# Editing a minibinder against NADPH-dependent ferric-chelate reductase

The target is NADPH-dependent ferric-chelate reductase: MNNAKSGFTLARRPLELRFRTLTLAAREWIAPDFVRVRLTGSDLAGFDSLGADDHMRLFFVDAPTDSVEELRAAPSREYTPLAWGEDWLDVEFAVHGDEGVAAPWAATAPLGSVVGVGGPRGSLVLEGEPDGWLLAGDETAIPAIRRFAARIPAGVPARIAIEVRGAEHELALDAPVPVEWIHRGGAPAGSVLTEFLGALAEADRPGEAPFVFVAAESSIVKPGRALLERWGVDTAQAIVKGYWKRGEAEYHAPH

The starting minibinder is: LQELIDQLEENMYEFEDLFEEFVDVAQNGVDTEDRRQWLEYIMQEMEETLQRIMELMRRLREALQ

Folding the sequences together gives this model.
Amino acid sequence: MNNAKSGFTLARRPLELRFRTLTLAAREWIAPDFVRVRLTGSDLAGFDSLGADDHMRLFFVDAPTDSVEELRAAPSREYTPLAWGEDWLDVEFAVHGDEGVAAPWAATAPLGSVVGVGGPRGSLVLEGEPDGWLLAGDETAIPAIRRFAARIPAGVPARIAIEVRGAEHELALDAPVPVEWIHRGGAPAGSVLTEFLGALAEADRPGEAPFVFVAAESSIVKPGRALLERWGVDTAQAIVKGYWKRGEAEYHAPH
Amino acid sequence: LQELIDQLEENMYEFEDLFEEFVDVAQNGVDTEDRRQWLEYIMQEMEETLQRIMELMRRLREALQ
């Protein structure tokens, strides 16, 4: 337990929720199964996101609609806002084949398609200066990891570990330390990241009171919590979450 | 048996995460249609997770027979 010398807090900061109707303006594949889209619209006036892993809910329709009611009723999934301006918003999608609703939309929806966007809701905001950082996850956590990594000062101990399918799925991520890319190959999602976390000994802890962010397929939560205990990190000063769950057609998880 | 226990534990973590999300949204200060809709989505996901937990408990009882 390192509660005597934390240089930061995770503070709950609410945001006013809004529903916005936006338009798909651009798409860029930045790895074989990872796509960045740009959404646009005047509804983005006043859009803000205070926490790096904040969630907004995207509502996907199969066919064009002018109806806000149809958008609000459409299937929806949660995503982290990556970057935004006065009338644009970037979102990144991990695309695992053609299953679900969000991945096919991100991969194939025509430019000009309308999408509903609810939120973002406020979440835990990192305030202060951690003396160390661990950021770990799979593709679904990359947007949050990008936003957290931008907060890391040069020279502060940090480790960033990201599980992807293989070397060809690595992508550019701006950070003060190299990303430790973990290749799962044909292994089950999260299994190699779990081994990585399990291999981290107390001596591997970056700094004395690090901020820890772990997010991936839901099986990561148990080894992530075990890491917090092993490093004496208070759960109130860490984020350990499942972003999706493999193998369940009816399973609804944030992505 | 162990596979069922692991699945149950994963769903319990999911429920905890959904509850934290519910609290976050409920503490946003303005009671709007958007907040009510978001709370309803979270409650639906919590109910679905509870149903999975109950099904896993039923399967665990069968495995113990």

All structures and binding outcomes here are computed predictions, not measurements.

## E45V

Binder Glu45, on helix 2, forms a salt bridge with target Arg57 and rests against target His252. With valine in its place, the mutant scores below the starting design, which remains the current lead. No reliable binding arrangement emerges. A short hydrocarbon side chain cannot pair with arginine, so the lost charge is a likely cause.

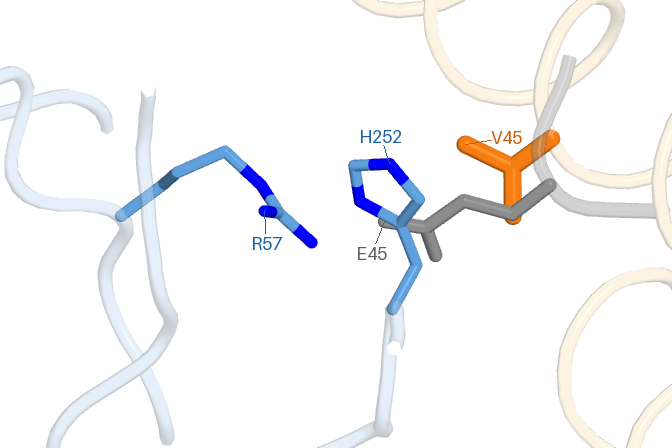
E45V near Arg57 and His252, with the old side chain gray, the new one orange and target residues blue. Throughout, dashed lines are the polar contacts of just the one model drawn; a bond that most other predictions lack is treated as absent in the text.

## E16L/Q37T/E48Q

Binder Glu16 pairs with target Arg225, Gln37 hydrogen-bonds to the side chain and backbone of target Arg72, and Glu48 has no lasting target contact. The combination is predicted to weaken binding. The mutant cannot be placed with confidence. Leucine's lack of charge and threonine's shorter reach are both plausible causes.

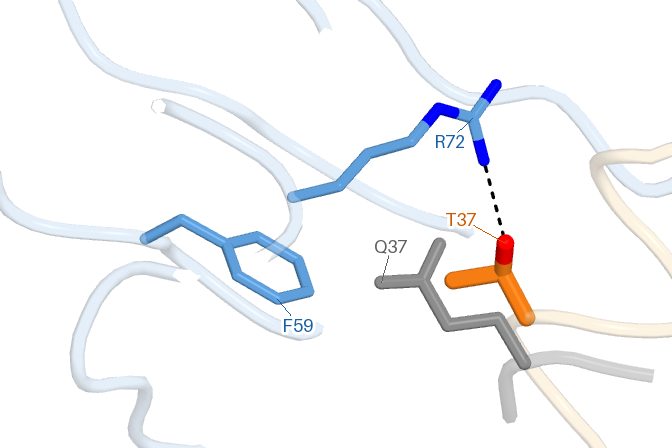
Q37T beside target Phe59 and Arg72.

## E20R/D24E/E48D

On binder helix 1, Glu20 grazes target Arg12 and Asp24 forms a salt bridge with it; Glu48, on helix 2, has no steady partner. The calculation disfavors this mutant and finds no dependable pose. The new arginine may repel target Arg12, although the altered lengths of the acids could also matter.

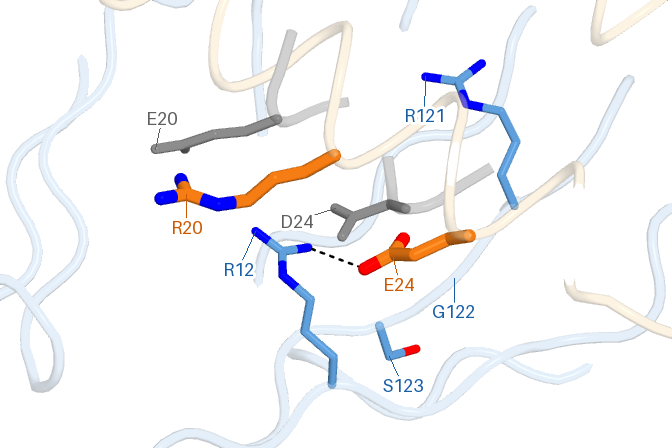
E20R and D24E near target Arg12 and Arg121.

## E14Y/E16N/E45L

These edits replace binder glutamates that engage target Tyr251, Arg225 and Arg57, respectively. The mutant scores far below the current lead. Its placement is uncertain, but removing several acids from an interface rich in basic target residues probably sacrifices electrostatic attraction.

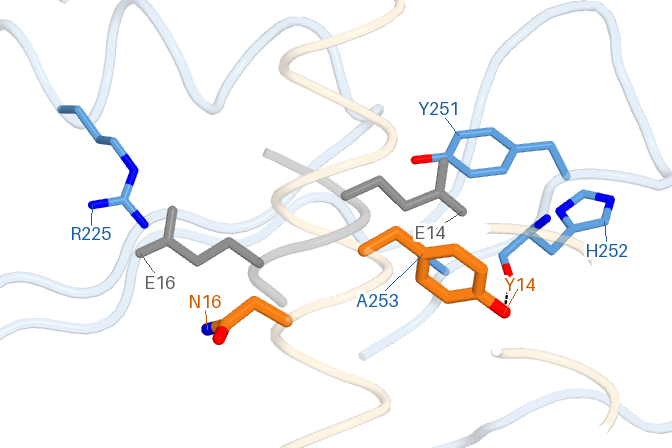
E14Y and E16N near target Arg225, Tyr251 and His252.

## I42T

Binder Ile42, on helix 2, makes no persistent contact with the target. Substituting the smaller, polar threonine is predicted to strengthen binding, and this mutant becomes the current lead. Thr42 has no steady partner either. Binder Glu14 gains a salt bridge to target Lys245 and loses its packing against target Tyr251, but the contacts do not clearly explain the gain.

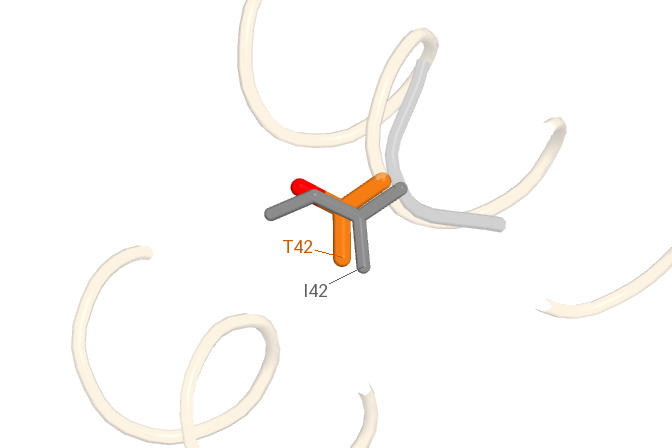
I42T, with no target residue close enough to be drawn.

## W38M

Binder Trp38, on helix 2, nestles among target Leu17, Met56, Arg57, Gly118 and Arg121. The methionine mutant is a poorer predicted binder. Of those partners it keeps only Gly118, although binder Asn28 gains a hydrogen bond to the target's Arg121 backbone. A slender chain probably cannot cover the surface that the broad indole ring does.

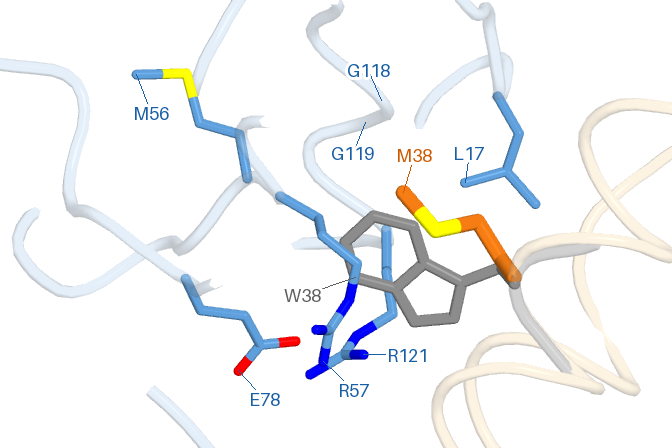
W38M among target Leu17, Met56, Arg57, Gly118 and Arg121.

## Y13E/T32Y/R52W

Binder Tyr13 lies against target Val221, Lys222 and Arg225, loop residue Thr32 brushes target Leu17, and Arg52 pairs with target Glu248. Together the edits are predicted to be severely damaging. No trustworthy pose results, so lost aromatic packing, a broken ion pair and added bulk all remain possible explanations.

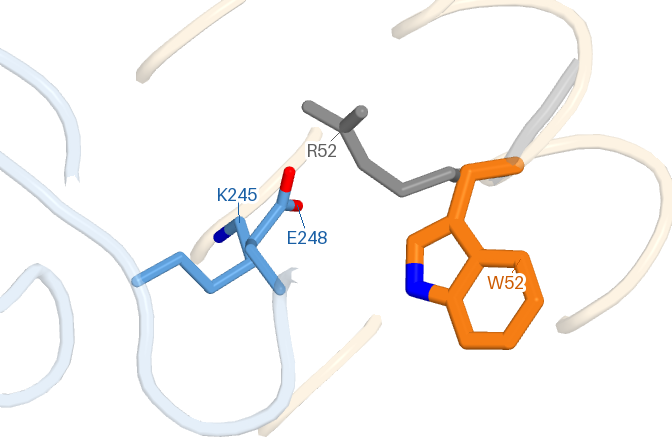
R52W laid onto the earlier design's pose, near target Lys245 and Glu248.

## W38N

Asparagine replaces binder Trp38, whose ring spans the target patch around Leu17, Arg57 and Arg121. This mutant scores below the current lead. Asn38 touches only target Arg121, and binder Glu16 loses its salt bridge to target Arg225. Since both a polar and a nonpolar replacement fall short, tryptophan's size and shape seem to matter.

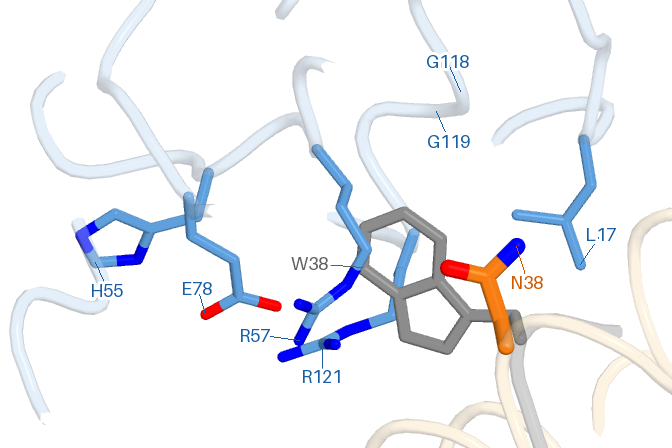
W38N among target Leu17, Arg57, Gly118 and Arg121.

## E9Q

Binder Glu9, on helix 1, lies along target Lys222 and forms a salt bridge with it. Its neutral counterpart, glutamine, is predicted to be tolerated, with little change, and the current lead stays. Gln9 only skims the lysine, and binder Val25 loses contact with target Arg121. The ion pair appears dispensable, as surface salt bridges often are.

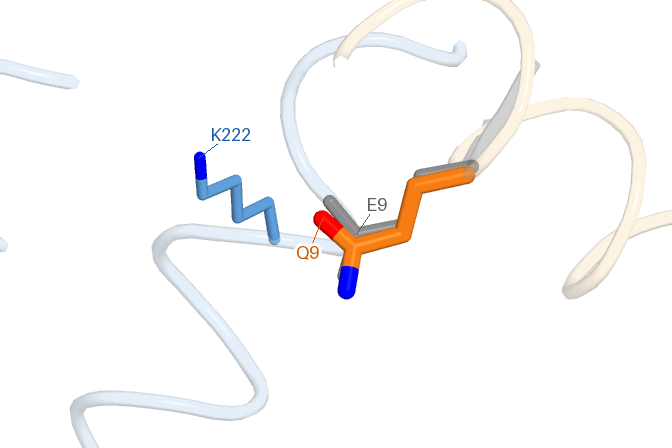
E9Q beside target Lys222.

## E21Q/W38F/Y41M

Binder Glu21 pairs with target Arg121 but sits near the target's acidic Glu78. Trp38 covers the neighboring patch, while Tyr41 contacts target Arg57, Phe59 and the Arg72 backbone. The mutant is disfavored by the calculation.

Gln21 hydrogen-bonds to target Arg121 and His255, Phe38 retains only target Leu17 and Arg121, and Met41 keeps its packing but loses the hydrogen bond. Trimming the aromatics may outweigh any relief of charge repulsion.

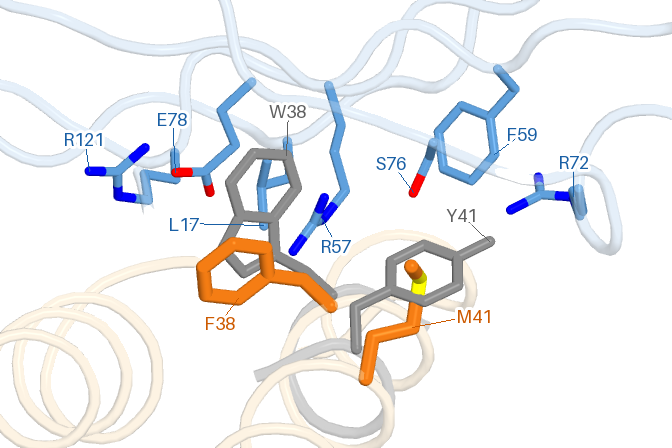
W38F and Y41M near target Leu17, Arg57, Phe59 and Arg121.

## D34Q/W38D/E45D

Along binder helix 2, Asp34 touches target Leu17 through Phe19 and pairs with target Arg72, Trp38 provides broad packing, and Glu45 pairs with target Arg57. These edits are predicted to weaken binding. Gln34 trades its salt bridge for a hydrogen bond, Asp38 reaches only target Leu17 and Arg121, and Asp45 keeps its ion pair. The single mutants make tryptophan loss a likely contributor.

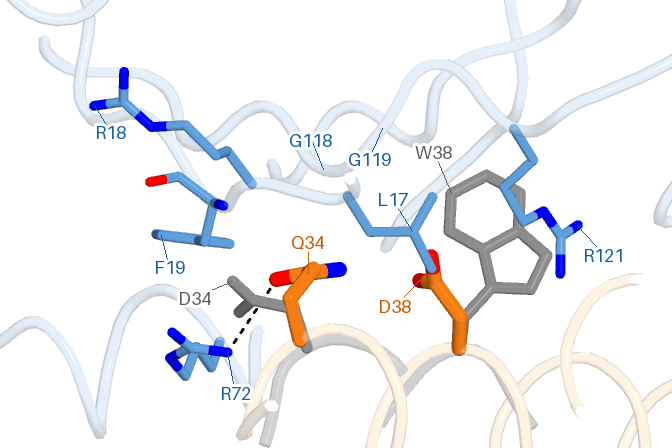
D34Q and W38D near target Leu17, Phe19, Arg72 and Arg121.

## E21Q/V25I/Q37W

Binder Glu21 sits near both Arg121 and Glu78 of the target, Val25 touches that same arginine, and Gln37 hydrogen-bonds to target Arg72. The mutant scores above the current lead and replaces it, carrying I42T along.

In a shifted pose, Trp37 lies against target Phe19, Phe59 and Arg72, and Ile25 extends to target Leu17. Gln21 hydrogen-bonds to target Arg121 and His255 without the charge conflict, while binder Glu10 engages target Lys245 and Tyr251. Added nonpolar contact and reduced repulsion may both help, but their shares cannot be separated.

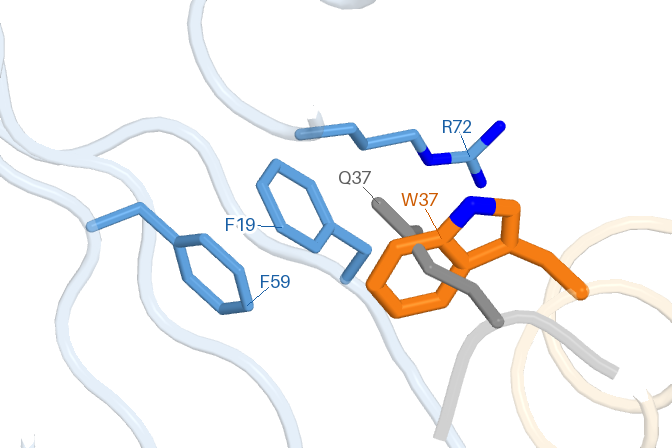
Q37W beside target Phe19, Phe59 and Arg72.

## D17G/E33D/E48K

Binder Asp17 hydrogen-bonds to the backbone of target His255, Glu33 lightly touches target Arg72, and Glu48 has no regular partner. This mutant is a much poorer predicted binder, with no convincing pose. Glycine removes a contacting side chain and may loosen helix 1, while lysine adds positive charge to a binder facing a basic surface.

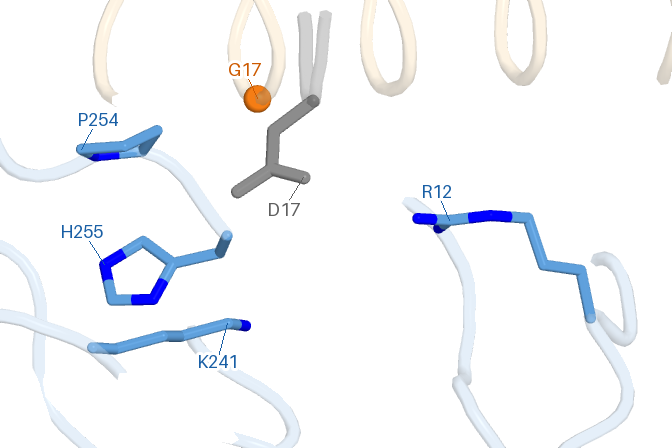
D17G near target Arg12, Lys241, Pro254 and His255.

## D6R/E14Q/E45D

Binder Asp6 pairs with target Lys222, Glu14 rests on target His252 and Pro254, and Glu45 now bridges target Arg57 and Arg121. The calculation strongly disfavors the mutant. Arg6 has no steady partner, Gln14 meets target Tyr251 and the His252 backbone, and Asp45 scarcely reaches target Arg57 and His252. Charge reversal and a shortened acid probably cost more than new salt bridges elsewhere repay.

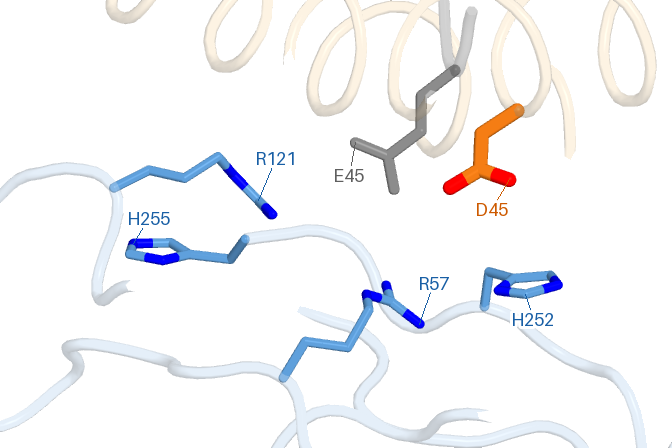
E45D near target Arg57, Arg121 and His252.

## Y13K/I25E/E33Q

Binder Tyr13 leans on target Arg225, Ile25 on target Leu17 and Arg121, and Glu33 grazes target Arg72. The mutant scores far below the current lead. The binder moves, bringing Lys13 against target Arg12 and Glu25 near the like-charged target Glu16; Gln33 still only brushes its arginine. Putting charges at packing positions plausibly unsettles helix 1's placement.

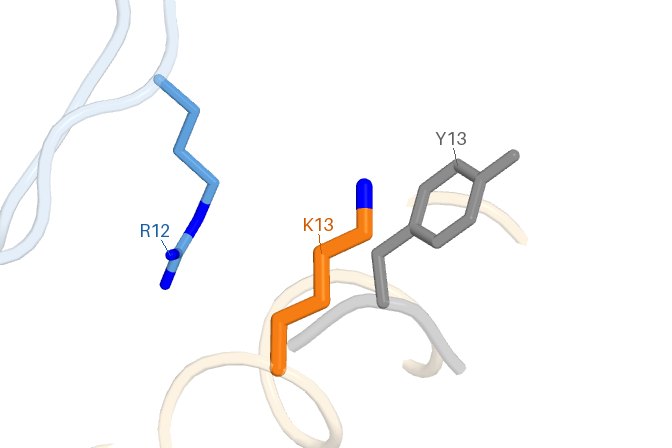
Y13K near target Arg12, with the old binder laid onto the new pose.

## Y41E

Binder Tyr41, on helix 2, hydrogen-bonds to target Arg57 and Ser76 and presses against target Arg57 and Phe59. Glutamate here is predicted to weaken binding greatly. Glu41 forms a salt bridge with Arg57 but loses the other partners, and binder Trp37 parts from target Phe19. Even beside an arginine, a complementary charge apparently cannot replace tyrosine's ring and hydroxyl.

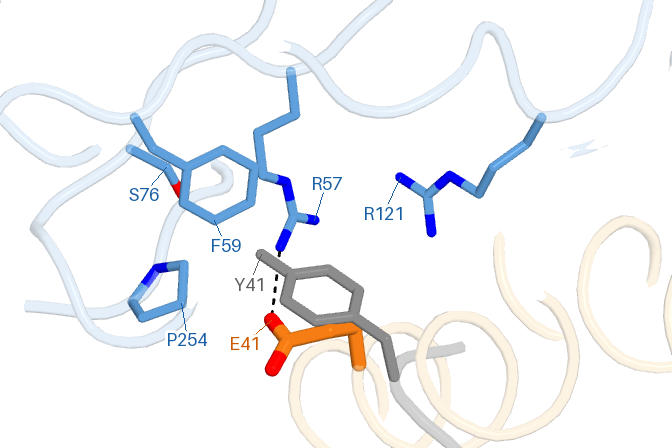
Y41E among target Arg57, Phe59 and Ser76.

## E14R/N28P/D34Y

Binder Glu14 contacts target His252 and Pro254, and loop residue Asn28 touches target Pro14. Asp34 pairs with target Arg18 and Arg72 and hydrogen-bonds to the target's Phe19 backbone. The combination is predicted to be damaging.

The pose changes: Arg14 meets target Tyr251 and His252, Pro28 disengages, and Tyr34 lies against target Phe19, Phe59, Arg72 and Gly118. That packing may not repay aspartate's lost polar bonds, though either other edit could contribute.

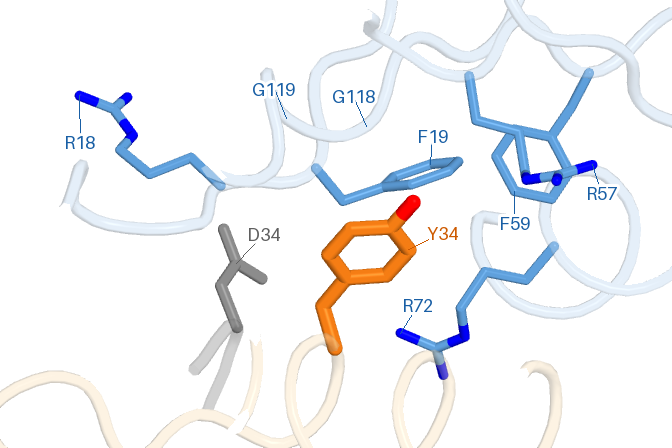
D34Y among target Arg18, Phe19, Phe59 and Arg72.

## E9L/E20N/V30Q

Binder Glu20 now pairs with target Arg12, whereas Glu9 and loop residue Val30 have no stable target contacts. The edits are predicted to be advantageous, and the mutant becomes the current lead.

Gln30 rests on target Leu17 and hydrogen-bonds to its backbone, Asn20 stays against target Arg12, and Leu9 remains unengaged. Binder Asp17 gains a salt bridge to target Lys241, while Trp38 loses target Leu17. The new loop contact is a plausible benefit, though no mutant isolates it.

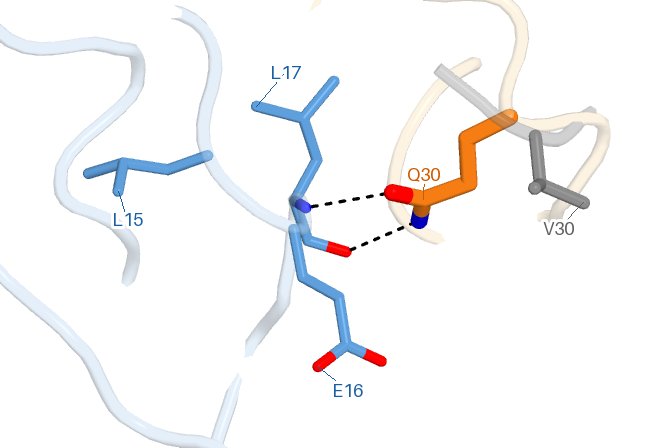
V30Q beside target Leu15, Glu16 and Leu17.

## The resulting design

The best design carries E9L/E20N/E21Q/V25I/V30Q/Q37W/I42T, scores far above the start and has a confidently modeled interface.

Its sequence is: LQELIDQLLENMYEFEDLFNQFVDIAQNGQDTEDRRWWLEYTMQEMEETLQRIMELMRRLREALQ

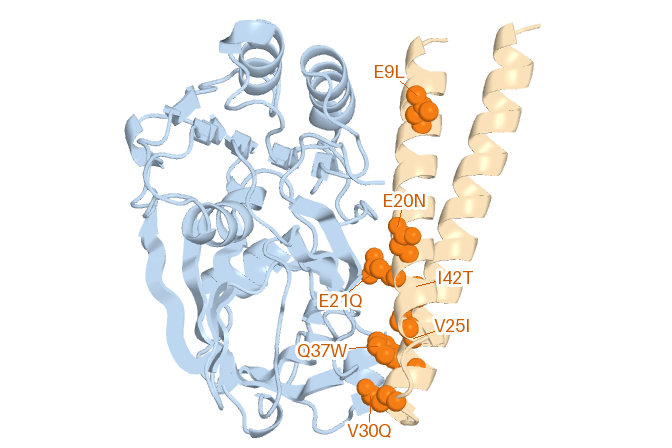
The final complex, with the target pale blue, the binder pale orange and side chains that differ from the start as orange spheres.

## What this target wants from a binder

The predictions favor large aromatics on binder helix 2. Single edits support Trp38, against target Gly118 and Arg121, and Tyr41, against target Arg57, Phe59 and Ser76. Trp37 extends this surface over target Phe19 and Phe59, and Ile25 on helix 1 covers target Leu17, though both come from a combined mutant.

Around this core, the calculations favor well-placed acids. Binder Glu45, reaching target Arg57 and Arg121, has the most direct support. Asp34 pairs with target Arg18 and Arg72, while binder Asp6, Glu10, Asp17 and Asp24 meet target Lys222, Lys245, Lys241 and Arg12, respectively. Neutral hydrogen-bonding side chains appear to suit binder positions 21, 30 and 42, with Thr42 reaching target Arg121 in the final model.

The predictions argue against shrinking Trp38, trading Tyr41 for an acid or making Glu45 nonpolar. Less directly, they discourage charges at binder packing positions 13 and 25, glycine within helix 1, and turning the binder's acids into bases against this positively charged site.